How does a binder grip a surface where a few greasy side chains lie among many charged ones? This site on the hydrolase TatD, from a Parcubacteria group bacterium, mixes leucines and a proline with lysines, arginines and acids across helices and loops. Covering it displaces water, so buried polar groups need new partners.

Target sequence: MRGVIHCFTGNIEQAREYLDLGLYLGFNGIIFKNIQGINWQEIILKAPLDRILIETDSPYLTPPMAGVARNEPIFVKYVAQEIAKIKKLSYEEVTVQTTKNAQVLFNI

The binder is a nanobody, starting from: QVQLQESGGGLVQPGGSLRLSCAASGDGFSKYNVGWYRQAPGHQRELVAVKLTSGDTSYTESVKGRFTISRDNARKMVYLQMNSLKPEDTAVYYCNAFSTRPSGSSGWGPDYWGQGTQVTVSS

Every structure and binding effect described here is predicted by computation, not measured. Residues are numbered sequentially along each chain, not by an antibody scheme. Each variant changes the binder and is compared with the best design so far, and its changes carry forward only where stated.

## Variant 1: positions 56 and 57

Q: In CDR2, D56 rests against target K88 and T57 grazes it. What do D56->N and T57->S do?

A: They give a large predicted loss. Both positions keep their contacts, while in the framework Y37 gains a hydrogen bond to target K46 and R45 loses one to target N39. Removing a negative charge beside a lysine may be the cost.

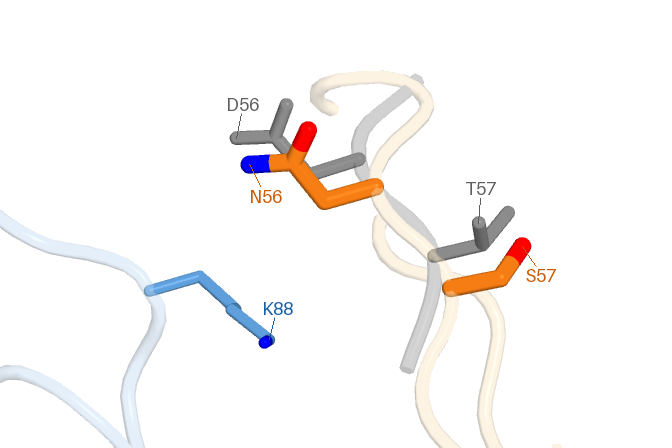
D56->N and T57->S near target K88, with old side chains gray, new ones orange and target residues blue. Dashes in these pictures mark polar contacts in a single prediction; only those that persist from model to model count as bonds in the text.

## Variant 2: positions 56 and 98

Q: D56 touches target K88, and F98 in CDR3 lies against target L45 and K46. How do D56->K and F98->I fare?

A: The variant scores far below the start. No reliable pose emerges, so repulsion between lysines and loss of the ring's packing are only possible explanations.

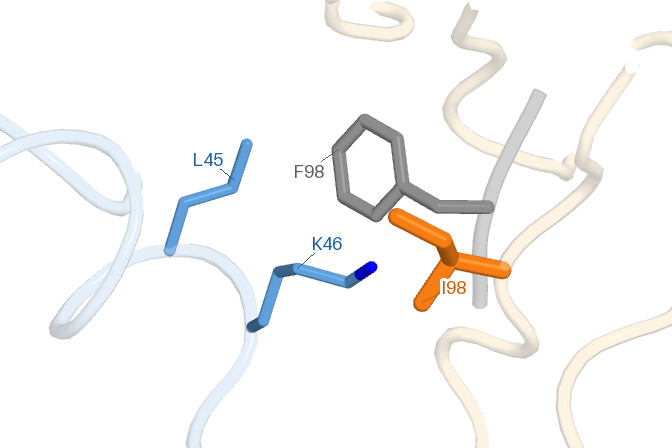
F98->I with target L45 and K46.

## Variant 3: positions 50 and 106

Q: V50 in CDR2 contacts target L45, and S106 in CDR3 hydrogen-bonds to target D20. What follows from V50->I and S106->E?

A: A much weaker binder is expected. I50 still meets L45, but E106 finds no stable partner and binder G107 also lets go of D20, although binder R101 gains a salt bridge to target D50. The glutamate may be repelled by D20, displacing the loop.

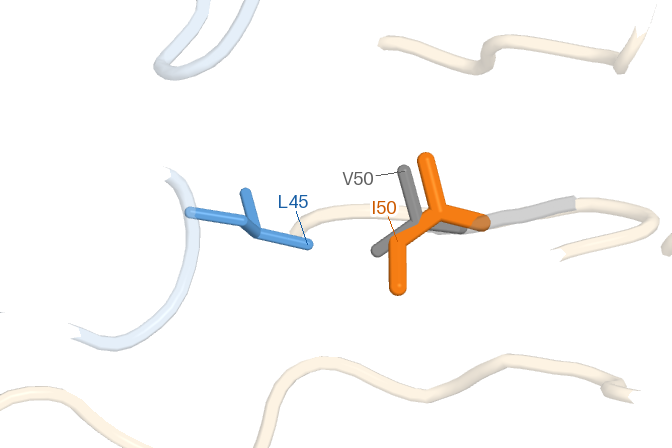
V50->I beside target L45.

## Variant 4: positions 98 and 107

Q: F98 covers target L45 and K46, while the backbone of G107 hydrogen-bonds to target D20. What about F98->L with G107->P?

A: The pair is computed to be strongly unfavorable, with no dependable pose. Proline lacks a backbone NH to donate and leucine offers less surface than phenylalanine, so either could be responsible.

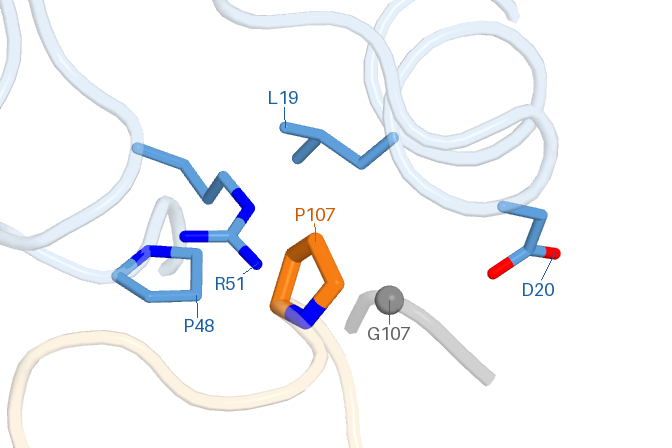
G107->P near target L19, D20, P48 and R51.

## Variant 5: positions 100 and 106

Q: In CDR3, T100 touches target K46 and S106 bonds to target D20. How do T100->M and S106->H compare?

A: The variant is predicted to bind more weakly. M100 only brushes target L45 and K87, and H106 lies against target G22. The loop's backbone hydrogen bonds rearrange, perhaps to accommodate the larger side chains.

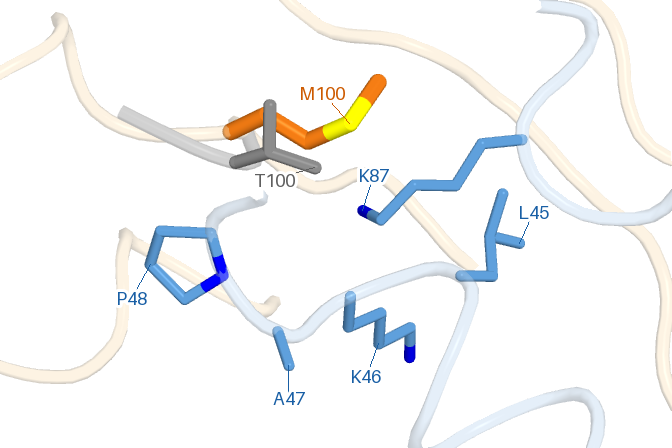
T100->M among target L45, K46, P48 and K87.

## Variant 6: position 102

Q: P102 in CDR3 sits against target P48. What does P102->I do alone?

A: The result is a predicted loss. I102 keeps P48 and also reaches target R51, so the contacts do not explain the decline.

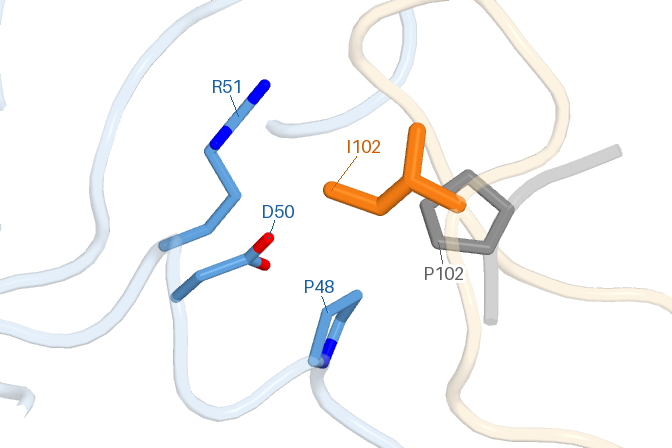
P102->I with target P48, D50 and R51.

## Variant 7: positions 96 and 98

Q: N96 in CDR3 hydrogen-bonds to target K46, and F98 contacts target L45 and K46. What happens with N96->R and F98->L?

A: Predicted binding is far weaker, and the binder cannot be placed reliably. Arginine would bring bulk and positive charge toward K46, but its effect cannot be separated from losing the ring.

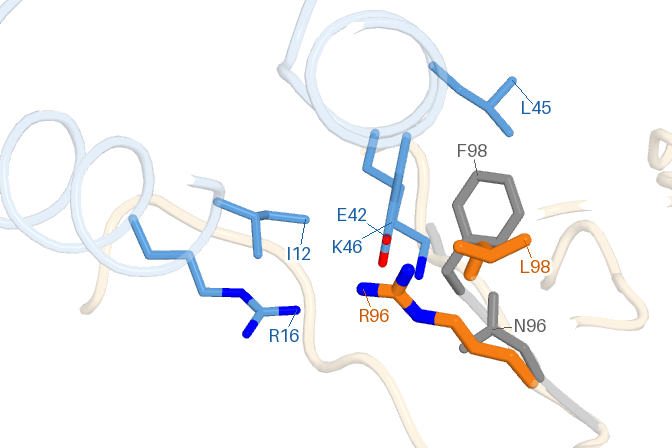
N96->R and F98->L laid onto the earlier pose, near target R16, E42, L45 and K46.

## Variant 8: positions 98 and 102

Q: F98 meets target L45 and K46, and P102 meets target P48. How does F98->Y combine with P102->I?

A: This variant scores far below the start and has no convincing pose. P102->I alone costs less, which suggests that even an added hydroxyl at 98 is poorly tolerated here.

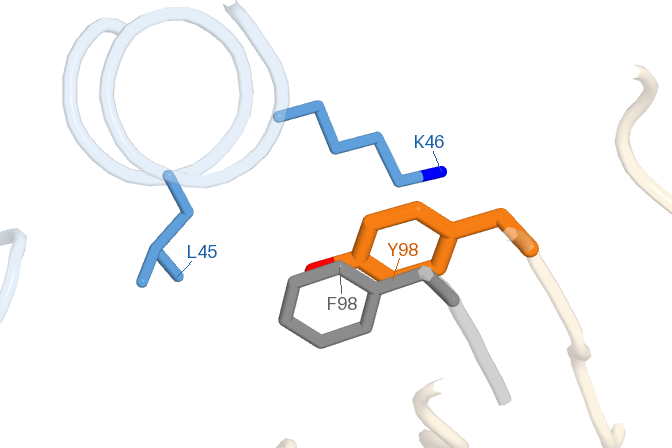
F98->Y beside target L45 and K46.

## Variant 9: positions 96 and 108

Q: N96 bonds to target K46, while W108 in CDR3 spreads over target I12, A15, R16, L19, K46 and A47. What do N96->R and W108->P bring?

A: They bring a large predicted loss. The binder docks differently, with R96 hydrogen-bonded to target Y18 and P108 against target T9. The original arrangement apparently cannot accommodate this pair.

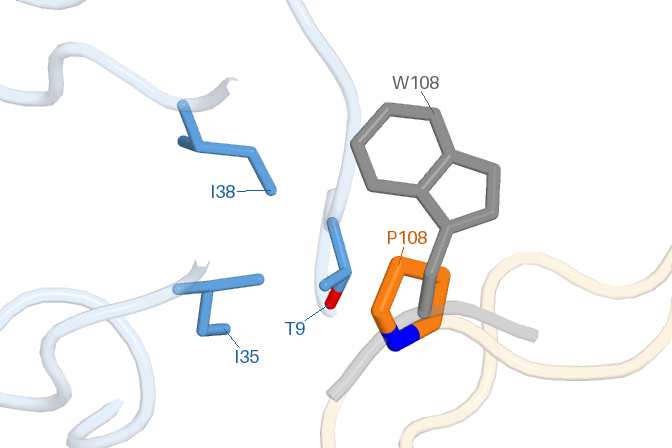
W108->P near target T9, I35 and I38, with the old binder laid onto the new pose.

## Variant 10: positions 99 and 108

Q: S99 in CDR3 skims target K46, and W108 covers the patch around target R16 and L19. What do S99->D and W108->H bring?

A: They bring a predicted gain, and both carry forward. H108 rests on R16 and hydrogen-bonds to target D20, while D99 has no lasting contact. The new bond may help, as may negative charge near a basic surface, but neither change is isolated.

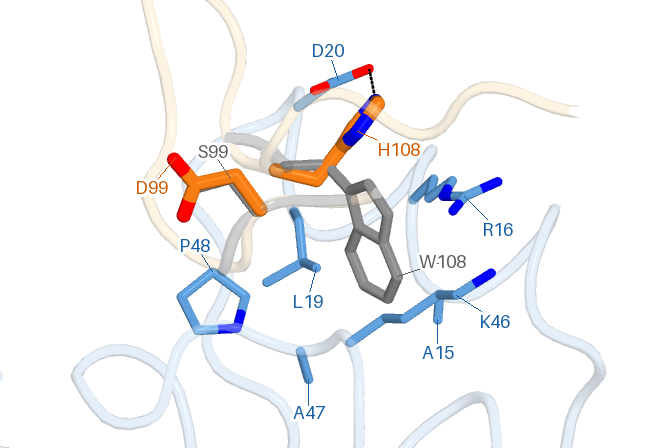
W108->H and S99->D with target R16, L19, D20 and K46.

## Variant 11: position 108

Q: H108 now touches target R16 and bonds to target D20. How does H108->L fare?

A: It is computed to be highly unfavorable. L108 contacts target R16, L19 and K46, but its side chain cannot hydrogen-bond. Binder S106 and G107 also lose D20, and P102 leaves target P48, so histidine probably helps position the loop.

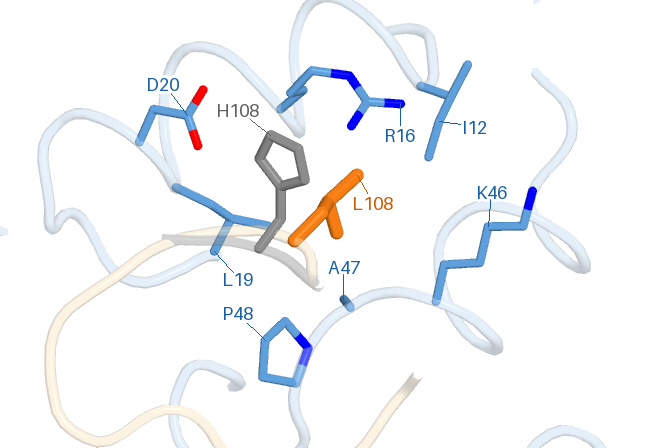
H108->L among target R16, L19, D20 and K46.

## Variant 12: positions 33 and 52

Q: N33 in CDR1 has no consistent target contact, and L52 in CDR2 leans on target K88. What about N33->D with L52->F?

A: The variant is predicted to bind more tightly and becomes the best design so far. F52 spans target L45, K87 and K88, plausibly because a broad ring suits leucine and the hydrocarbon stems of lysines. D33 has no regular partner, though longer-range attraction could contribute.

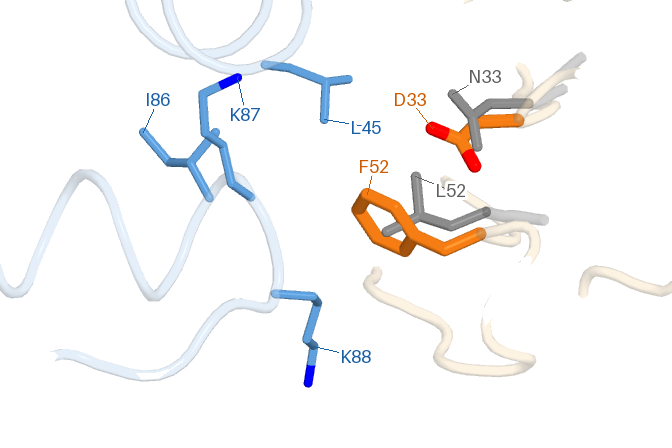
L52->F and N33->D with target L45, I86, K87 and K88.

## Variant 13: position 108

Q: H108 lies against target R16 and bonds to target D20. What happens with another ring, H108->F?

A: A large predicted loss follows. F108 covers the patch that tryptophan once did, but the loop's bonds to D20 and its contact with target P48 disappear. As with leucine, wider packing seems unable to replace the polar links.

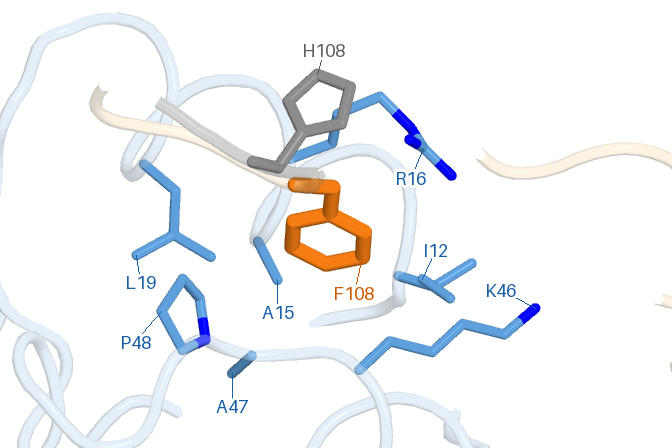
H108->F among target I12, A15, R16, L19 and K46.

## Variant 14: position 102

Q: P102 still rests on target P48. What does P102->R do?

A: It scores above the best design so far and is kept. R102 only grazes target P48 and D50, but binder T100 gains hydrogen bonds to target K87 and the backbones of L45 and L49. Framework Y37, Q44 and R45 lose contacts. The benefit probably comes from the loop resettling, and since isoleucine scored lower earlier, removing proline may not be enough.

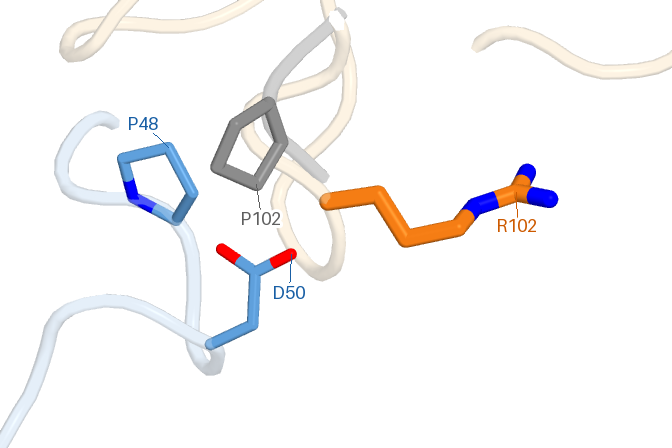
P102->R near target P48 and D50, with the old binder laid onto the new pose.

## Variant 15: positions 58 and 103

Q: S58 in CDR2 brushes target Q41 and K88. S103 in CDR3 touches target P48 and hydrogen-bonds to D50 and R51. How do S58->T and S103->I fare?

A: A weaker binder is expected. T58 keeps its light contacts, while I103 lies against target L49, D50 and Q97 without serine's bonds. Binder T100 and R101 also lose backbone pairing, which points to disruption around 103.

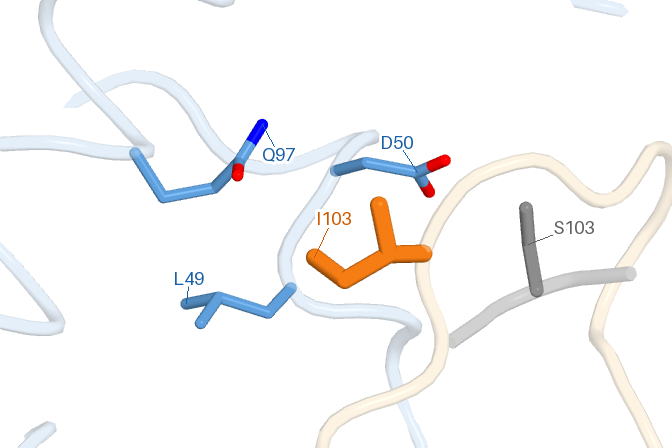
S103->I near target L49, D50 and Q97, with the old binder laid onto the new pose.

## Variant 16: positions 101 and 103

Q: R101 pairs with the backbone of target L49 and D50, touches L89 and forms a salt bridge with E93. S103 bonds to target D50 and R51. What follows from R101->K and S103->E?

A: The changes are computed to be very unfavorable. K101 retains only the L49 bond, and E103 sits against D50. The lost salt bridge and the neighboring acids are both plausible costs.

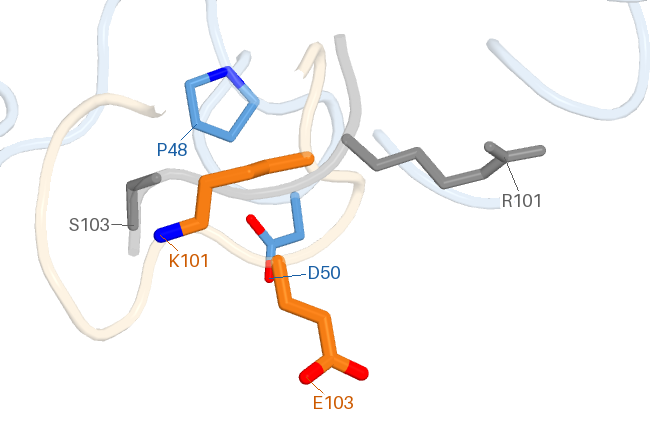
R101->K and S103->E near target P48 and D50, with the old binder laid onto the new pose.

## Variant 17: positions 54 and 111

Q: S54 in CDR2 just reaches target K88, and D111 in CDR3 forms salt bridges with target R16 and K46. What about S54->Q with D111->R?

A: The predicted loss is large, and no trustworthy pose remains. Reversing the charge beside two basic residues is the likelier cause, though it is not tested alone.

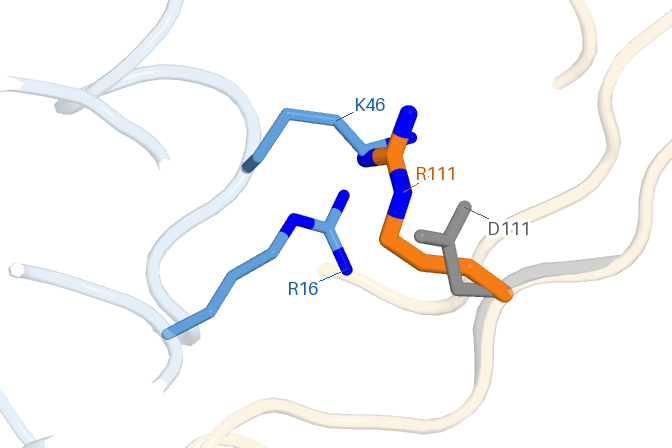
D111->R laid onto the earlier pose, with target R16 and K46.

## Variant 18: positions 103 and 107

Q: S103 bonds to target D50 and R51, while G107 lightly contacts target L19, D20, P48 and R51. What do S103->R and G107->L do?

A: The variant is predicted to bind much more weakly. The pose shifts, both new side chains merely skim the target, and binder T100 loses bonds to target L45, L49 and K87. The loop may lack room for such bulk.

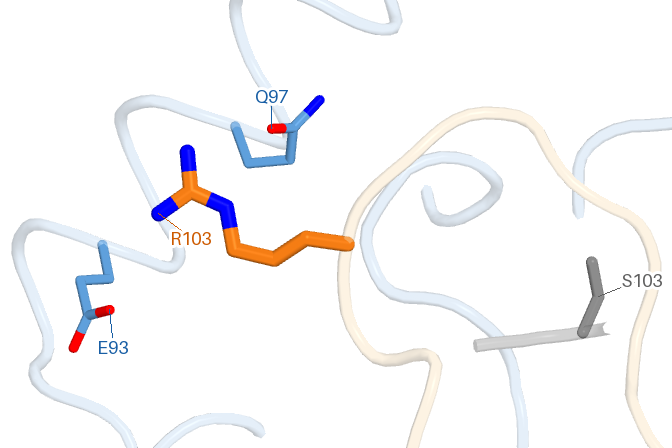
S103->R near target E93 and Q97, with the old binder laid onto the new pose.

## Variant 19: position 58

Q: S58 makes glancing contact with target Q41 and K88. What does S58->T do alone?

A: Predicted binding is about the same, and serine stays. T58 makes the same contacts, and framework Y37 gains a hydrogen bond to target E42 without evident benefit. This implicates S103->I in the loss of variant 15.

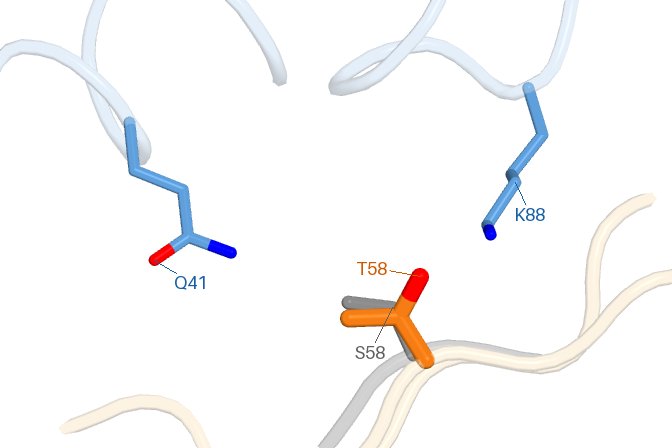
S58->T with target Q41 and K88.

## What this target wants

The best design overall carries N33->D, L52->F, S99->D, P102->R and W108->H. It is expected to be a much stronger binder than the start, and its interface is modelled with confidence.

Final sequence: QVQLQESGGGLVQPGGSLRLSCAASGDGFSKYDVGWYRQAPGHQRELVAVKFTSGDTSYTESVKGRFTISRDNARKMVYLQMNSLKPEDTAVYYCNAFDTRRSGSSGHGPDYWGQGTQVTVSS

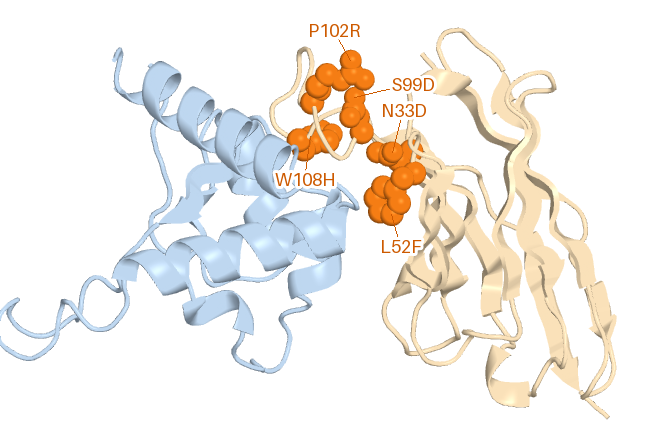
The final complex, with the target pale blue, the binder pale orange and side chains that differ from the start as orange spheres.

The predictions favor aromatic packing supported by well-placed polar groups. Binder F52 and F98 cover target L45 and nearby lysines. T100, R101 and a small, polar S103 hydrogen-bond along the target loop from L49 to R51, with R101 also reaching target E93. Position 108 favors histidine, which bonds to target D20. Binder N96 bonds to target K46, while the acids D111 and D56 face target R16 and K46, and K88, respectively.

The predictions argue against leucine or phenylalanine at 108 and isoleucine at 102. With less certainty, because these changes come in pairs, they also discourage replacing F98, removing the acid at 56, placing positive charge at 96 or 111, and enlarging the small residues at 103, 106 and 107.